The starting design is a 126-residue nanobody that rests its CDR1 and CDR3 loops against strands, helices and a loop of a DUF1902 domain-containing protein from the Parcubacteria group.

Target: MENTPKKGQYRWLVFKKGEEWIAAALEFNIVEVGDDPKKVLYELEQSVRGYIEATSEIKDFRPQLVNQILNQSPEEEYEKLWYQLMERSQKREPVPSYVFDFGTRNLAVNA

Starting binder: EVQLVESGGGVVQPGGSLRLSCAASGFAFDFHNMYWYRQAAGIERELIASISSGGTTTYVDSVKGRFTISRDNSENTMYLQMNSLRAEDTGLYYCAKNLGAIFDLDYEPDPSLLVWGQGTLVTVSS

Predicted complex (target, then binder):
């Protein structure tokens, strides 16, 4: 799926690495880190919202810029975990114990 | 660890009311669509109501106007208010969710792919 400033979605993950929880938004490579998985997910959502709002202020928003801002190649570690979770979801397997949650989120046009 | 714990079931006369609760933990409740299913003896579980992460609700025809699904994201709890209960409403009531908080256009999920609670028994008897 290809995101634009007005339409799209992003994939998110919240997982534990060492003693910290990491929340990542894959299409933007935005990361929040902390000691509480629900809190870092909330912080991630706020960071993504701010990122999207800042993007909406760009006056000359060309297709190449869209890919650099809204359709980044995810860090390999996060995309690998995403595909593992998709496979588990299709196979009715529980998430790994180090994963709090995962999903997709629609980009808000008028948030 | 994900937990879904239903409560509020019991014995009630026809025309009566019950309020079911589903206490959720171990996942980002407010990001998930949530579902109520019921199962009468000898038949498959059936979807009866759904509520999206944004609060949009759907109901099967047999419960429309009698049942109301709701959620309180601050308490990680989903509810089912059941009014005007009938004998055919007797059964086990389950709350359920998809494994991940995936947005989709389908408000009727594949039940083989859901995560389930243990169920709460509702008996409507005269």
């Amino acid at each position: 799926m290809e995101n634009t400033p007005k339409k799209g979605q992003y994939r998110w993950l919240v997982f534990k690495k060492g003693e910290e929880w990491i929340a990542a938004a894959l299409e933007f490579n935005i990361v929040e880190v902390g000691d509480d998985p629900k809190k870092v997910l909330y912080e991630l959502e706020q960071s993504v919202r701010g990122y999207i709002e800042a993007t909406s202020e760009i006056k000359d928003f060309r297709p190449q810029l869209v890919n650099q801002i809204l359709n980044q190649s995810p860090e390999e570690e996060y995309e690998k975990l995403w595909y593992q979770l998709m496979e588990r979801s299709q196979k009715r397997e529980p998430v790994p114990s180090y994963v709090f949650d995962f999903g997709t989120r629609n980009l808000a046009v008028n948030a | 660890e994900v937990q879904l714990v239903e409560s509020g079931g019991g014995v009630v006369q026809p025309g009566g009311s019950l309020r079911l609760s589903c206490a959720a933990s171990g996942f980002a409740f407010d990001f998930h669509n949530m579902y109520w299913y019921r199962q009468a003896a000898g038949i498959e579980r059936e979807l009866i109501a759904s509520i999206s992460s944004g609060g949009t609700t759907t109901y099967v025809d047999s419960v429309k106007g009698r049942f109301t699904i709701s959620r309180d994201n601050s308490e990680n709890t989903m509810y089912l208010q059941m009014n005007s209960l009938r004998a055919e409403d007797t059964g086990l009531y389950y709350c359920a969710k998809n494994l991940g908080a995936i947005f989709d256009l389908d408000y009727e999920p594949d039940p083989s792919l859901l995560v389930w609670g243990q169920g709460t028994l509702v008996t409507v008897s005269s």

In CDR1, binder A28 and H32 hydrogen-bond to target D101, while binder F31 lies against target W12, L41 and R105. In CDR3, binder A101 pairs backbone to backbone with target F102 and T104, and binder S112 hydrogen-bonds to target R92. Numbering is sequential along each chain.

All structures and binding outcomes here are computed predictions, not measurements. Each trial mutates the baseline, the best design so far.

## Trial 1: H32->K

Binder H32 hydrogen-bonds to target D101. Does H32->K improve or worsen binding?

Result: It worsens predicted binding. Lysine forms a salt bridge with target D101, but binder L99 and A101 lose hydrophobic contacts, which may outweigh it.

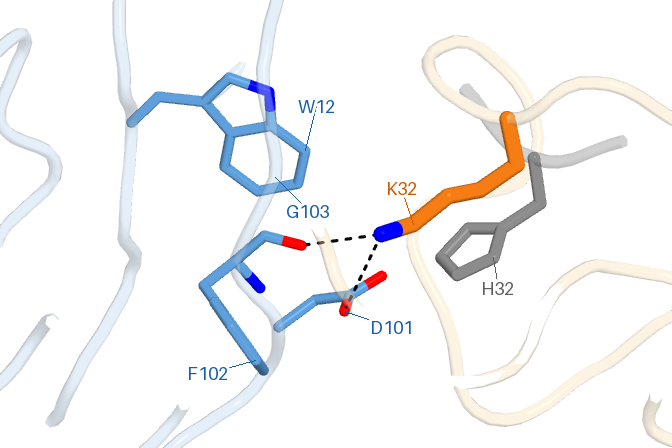
H32->K beside target W12, D101 and F102, with the old side chain gray, the new one orange and target residues blue. Throughout, dashed lines are the polar contacts of just the one model drawn; the text counts only contacts that most of the models share.

## Trial 2: L99->Y and G100->F

Binder L99 touches target S89, V95 and F102, while binder G100 grazes target D101 and F102. Is the L99->Y, G100->F variant a stronger binder than the baseline?

Result: Yes, it is predicted to be stronger, and both mutations carry forward. Tyrosine adds hydrogen bonds to the backbone of target E93 and V95, and phenylalanine covers target M86, F102 and G103. Either could explain the gain.

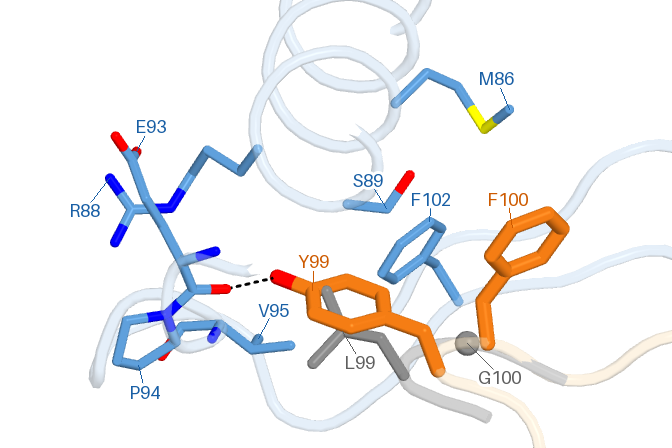
L99->Y and G100->F with target M86, E93, V95 and F102.

## Trial 3: A28->P

Binder A28 hydrogen-bonds through its backbone to target D101. True or false: A28->P strengthens binding?

Result: False; predicted binding gets much weaker. Proline reaches target L41 and F100 but loses the hydrogen bond, probably because it has no backbone NH to donate.

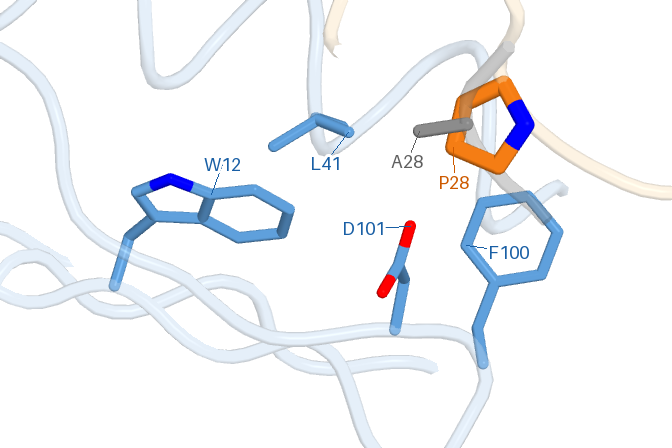
A28->P with target L41, F100 and D101.

## Trial 4: F27->Y and A28->G

Binder F27 brushes target F100 and D101, and binder A28 holds the latter. Would binding be better or worse after F27->Y and A28->G?

Result: Far worse, the prediction says. No reliable pose emerges, so contacts cannot explain the loss or assign it to either mutation.

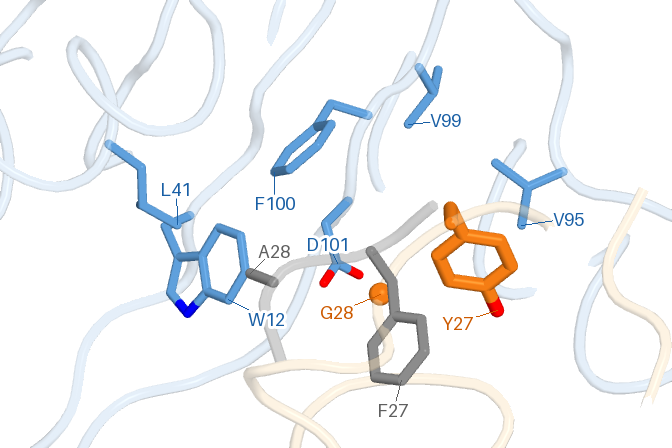
F27->Y and A28->G with target F100 and D101.

## Trial 5: F103->D

Binder F103 lies along target T104, R105 and N106. Can you tell whether F103->D improves or worsens binding?

Result: It improves predicted binding and joins the baseline. Aspartate hydrogen-bonds with target N106 and stays against target R105. A small acidic group plausibly suits this polar, positively charged patch better than a ring.

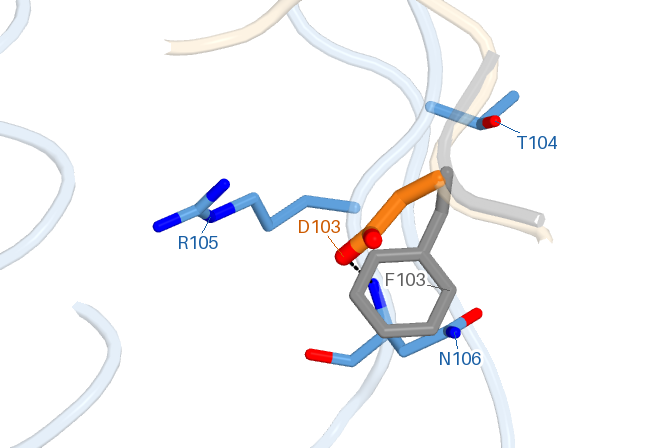
F103->D with target T104, R105 and N106.

## Trial 6: Y99->Q and A101->W

Binder Y99 hydrogen-bonds to target E93 and V95, and binder A101 sits against target W12. Is the Y99->Q, A101->W variant stronger than the baseline?

Result: No, it is predicted to be far weaker, with no dependable pose. Losing one ring or forcing in another could be responsible.

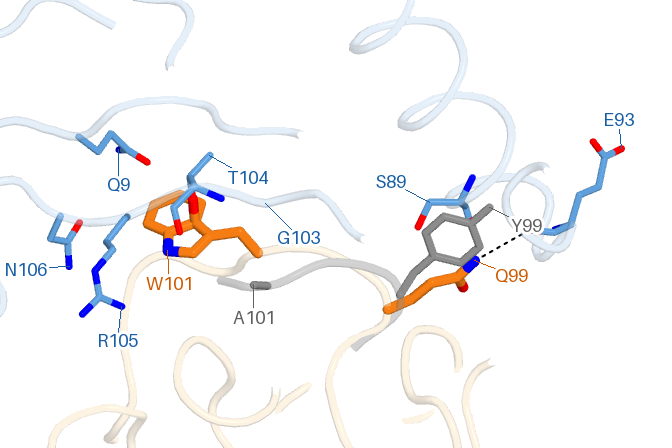
Y99->Q and A101->W with target S89, E93, G103 and T104.

## Trial 7: F100->W

Binder F100 covers target M86, F102 and G103. True or false: F100->W strengthens binding?

Result: False; modelled binding is essentially unchanged, so phenylalanine stays. Tryptophan also reaches target W82 and T104, but the extra surface apparently adds little.

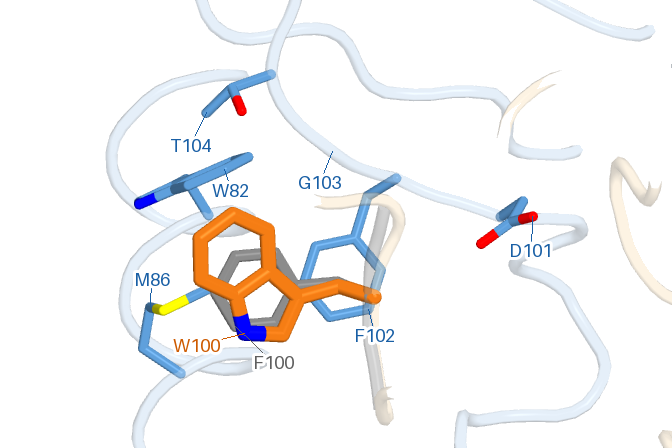
F100->W with target W82, M86, F102 and T104.

## Trial 8: L105->P

Binder L105 makes no lasting contact with the target. Would the nanobody bind better or worse after L105->P?

Result: Better, by prediction, and proline is kept. It only skims target N106, while binder D103 trades a backbone hydrogen bond to that residue for a side-chain one. Proline may help by stiffening CDR3 in a useful shape.

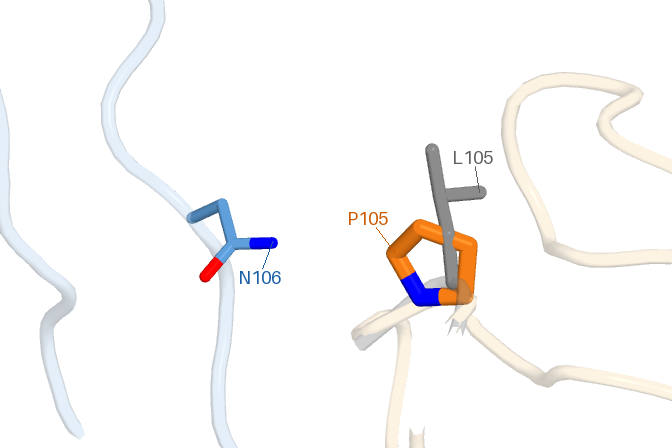
L105->P with target N106.

## Trial 9: A28->I and D103->L

Binder A28 and D103 hydrogen-bond to target D101 and N106, respectively. Do A28->I and D103->L together improve or worsen binding?

Result: They greatly worsen predicted binding, and the pose is uncertain. Isoleucine may crowd CDR1, and leucine's side chain cannot hydrogen-bond, but their effects are not separated here.

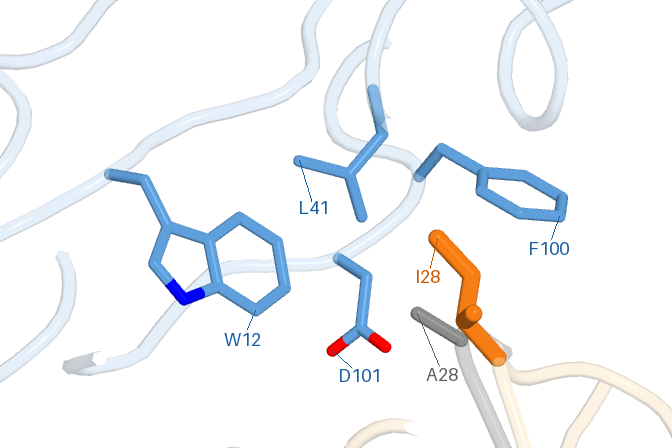
A28->I with target W12, L41, F100 and D101.

## Trial 10: F100->G

Binder F100 still rests on target M86, F102 and G103. Is the F100->G variant stronger than the baseline?

Result: No, it is predicted to be equivalent, and the baseline stands. Glycine gives up most of that packing at no evident cost, suggesting that tyrosine supplies the gain in trial 2.

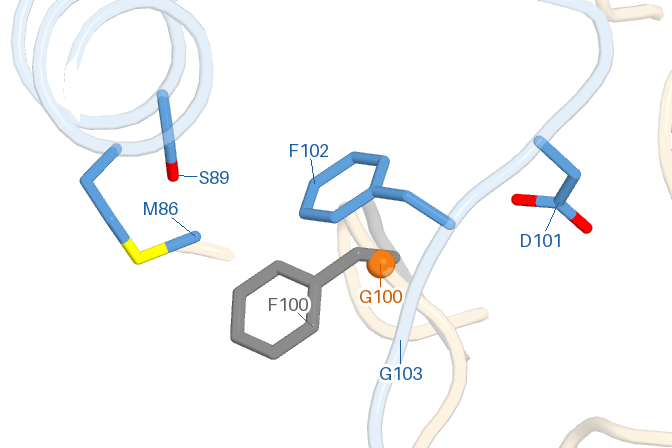
F100->G with target M86, F102 and G103.

## Trial 11: F31->R

Binder F31 nestles among target W12, L41, E45 and R105. True or false: F31->R strengthens binding?

Result: False; computed binding gets weaker. Arginine forms a salt bridge with target E45 but abandons the hydrophobic contacts and approaches the positive target R105. Lost packing and repulsion probably outweigh the bridge.

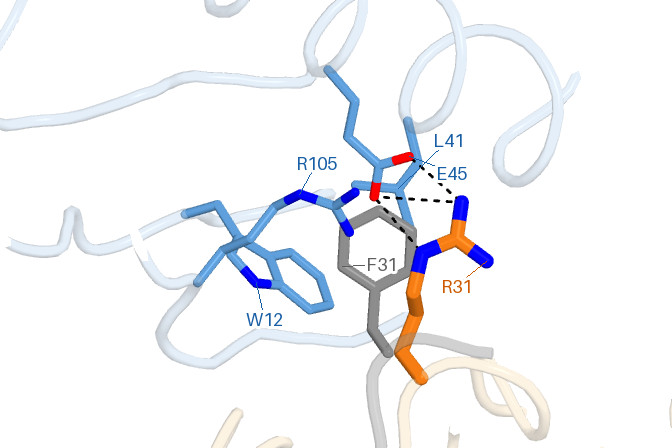
F31->R with target W12, L41, E45 and R105.

## Trial 12: A101->W

Binder A101 touches target W12 and pairs with the backbone of target F102 and T104. Would binding be better or worse after A101->W?

Result: Much worse, as modelled, with no trustworthy pose. Close backbone pairing likely leaves no room for tryptophan. This mutation alone could account for trial 6.

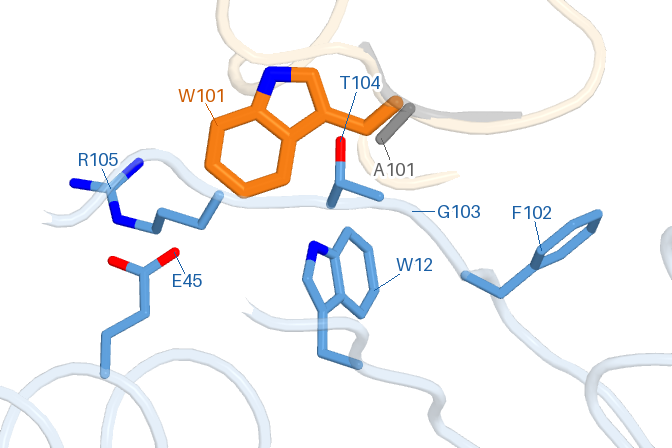
A101->W with target W12, F102 and T104.

## Trial 13: A28->V

Binder A28 sits against target D101. Can you tell whether A28->V improves or worsens binding?

Result: It worsens predicted binding. Valine keeps the backbone hydrogen bond and adds contact with target L41 and F100, so the contacts do not explain the loss. Its branched side chain may strain the fit of CDR1.

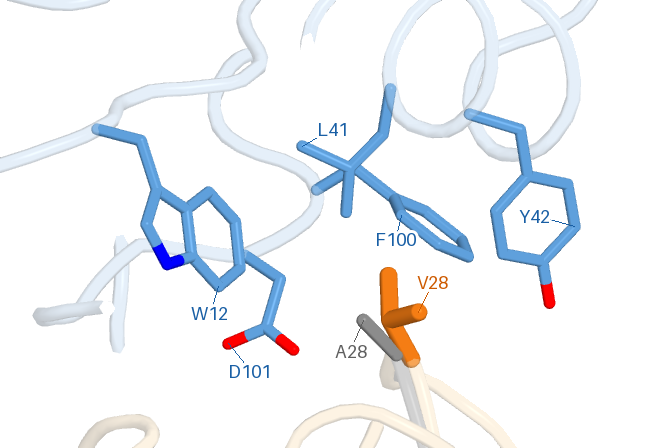
A28->V with target L41, F100 and D101.

## Trial 14: I102->Y

Binder I102 now only grazes target T104. Is the I102->Y variant stronger than the baseline?

Result: No, it is expected to be weaker. Tyrosine makes the same glancing contact, which leaves the decline unexplained.

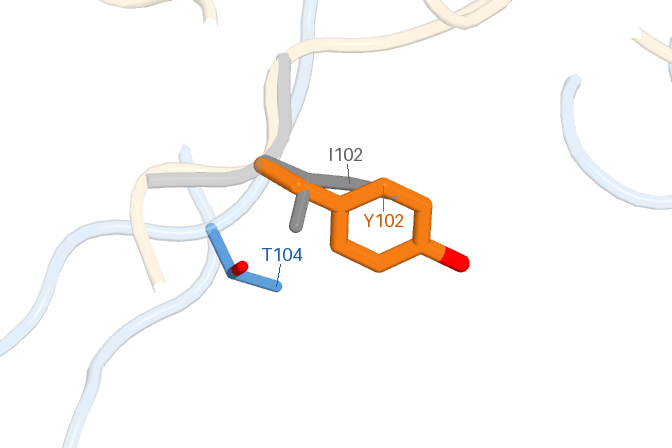
I102->Y with target T104.

## Trial 15: A28->I and F31->K

Binder A28 holds target D101, and binder F31 touches target W12, L41, E45 and R105. True or false: A28->I with F31->K strengthens binding?

Result: False; predicted binding weakens. Isoleucine adds packing, and lysine forms a salt bridge with target E45 but lies near the like charge of target R105. Crowding, repulsion or both may be responsible.

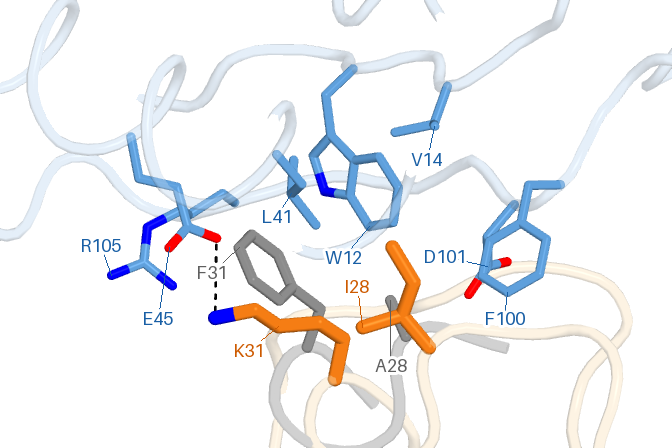
A28->I and F31->K with target W12, E45, D101 and R105.

## Trial 16: F100->Y

Binder F100 contacts target M86, F102 and G103. Would binding be better or worse after F100->Y?

Result: Neither; it is predicted to be similar, and phenylalanine remains. Tyrosine touches the same residues, and its hydroxyl appears to find no partner.

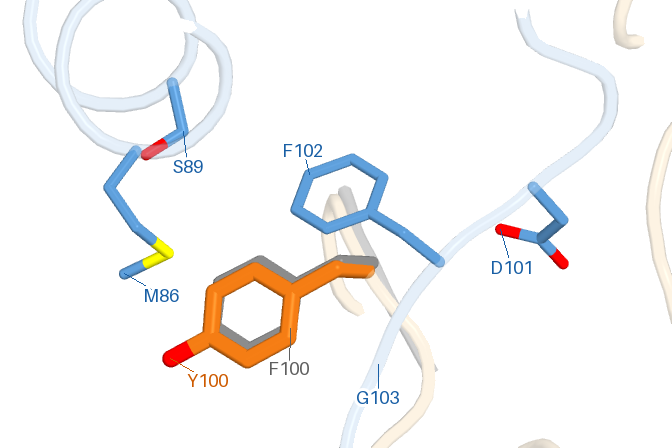
F100->Y with target M86, F102 and G103.

## Trial 17: I102->H

Binder I102 lightly brushes target T104. Does I102->H improve or worsen binding?

Result: Neither; it looks neutral in the prediction, so isoleucine stays. Histidine also scarcely reaches target T104, and the contacts do not show why it fares better than tyrosine.

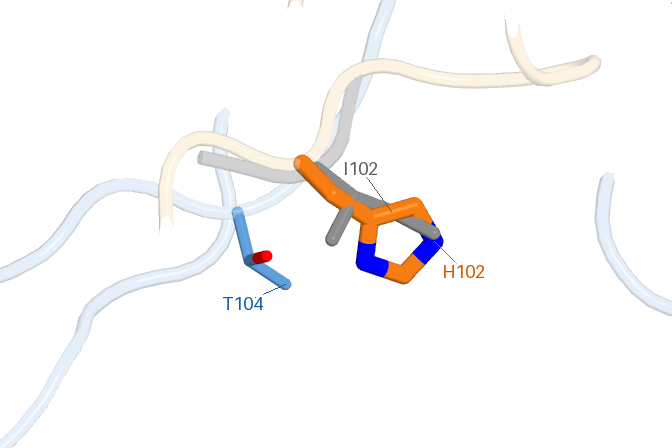
I102->H with target T104.

## Trial 18: A28->R and D103->Q

Binder A28 bonds to target D101, while binder D103 engages target R105 and N106. Is the A28->R, D103->Q variant stronger than the baseline?

Result: No, its computed binding is far weaker. Arginine keeps the backbone bond but packs against target L41 instead of D101, and glutamine still hydrogen-bonds with target N106. Added bulk in CDR1 or the lost negative charge in CDR3 could be the cause.

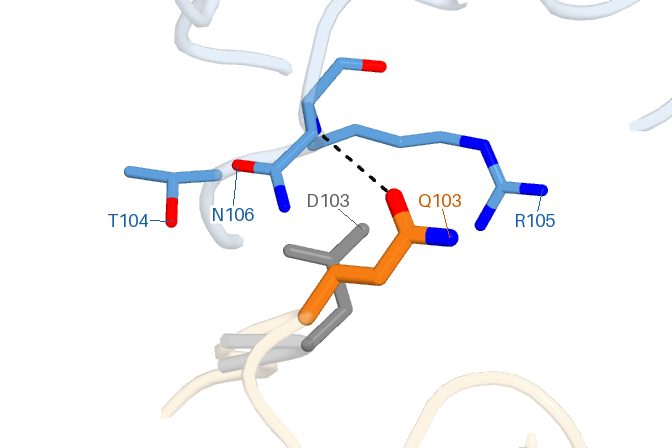
D103->Q with target T104, R105 and N106.

## Trial 19: F100->L and L113->Y

Binder F100 lies on target M86, F102 and G103, and binder L113 just reaches target S89. True or false: F100->L with L113->Y strengthens binding?

Result: False; predicted binding is about the same, and neither mutation is kept. Leucine exchanges target M86 for W82, and tyrosine meets target Q90 and R92. The two effects may be small or may cancel.

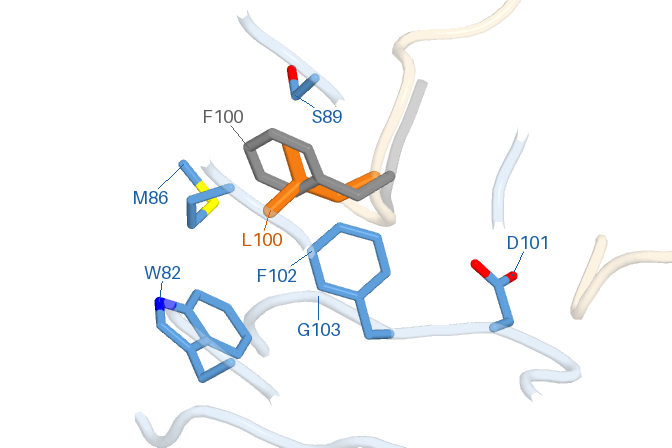
F100->L with target W82, M86, F102 and G103.

## What the predictions favor

The best design of the series carries L99->Y, G100->F, F103->D and L105->P. It is predicted to bind far better than the start, with a confidently modelled interface.

Final binder: EVQLVESGGGVVQPGGSLRLSCAASGFAFDFHNMYWYRQAAGIERELIASISSGGTTTYVDSVKGRFTISRDNSENTMYLQMNSLRAEDTGLYYCAKNYFAIDDPDYEPDPSLLVWGQGTLVTVSS

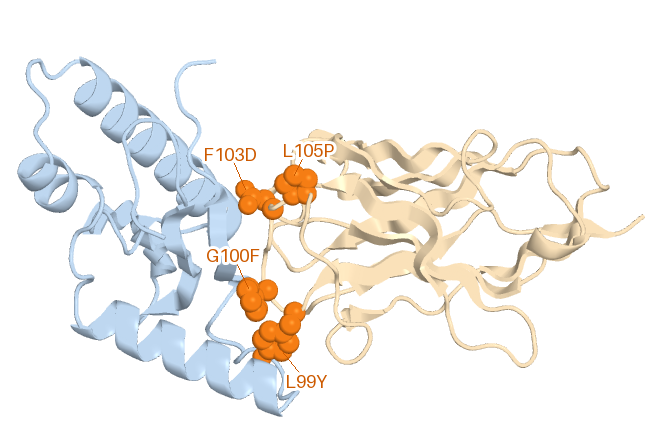
The final complex, with the target pale blue, the binder pale orange and the side chains that differ from the start as orange spheres.

In CDR1, the predictions favor a small alanine at binder position 28 and histidine at 32, both hydrogen-bonded to target D101. Binder position 31 does best with phenylalanine against target W12 and L41.

In CDR3, they favor tyrosine at binder position 99, where it can both pack and bond to the backbone of target E93 and V95. They also favor a small residue at binder 101 for pairing with the target strand, aspartate at binder 103 beside target R105 and N106, and proline at binder 105, probably for loop shape. Binder position 100 tolerates sizes from glycine to tryptophan, while binder S112 keeps a bond to target R92 but is untested.

The changes to avoid in the binder, by these predictions, are proline or larger side chains at 28, tryptophan at 101, tyrosine at 102, and positive side chains such as lysine or arginine at 31 or 32, even where they offer a salt bridge.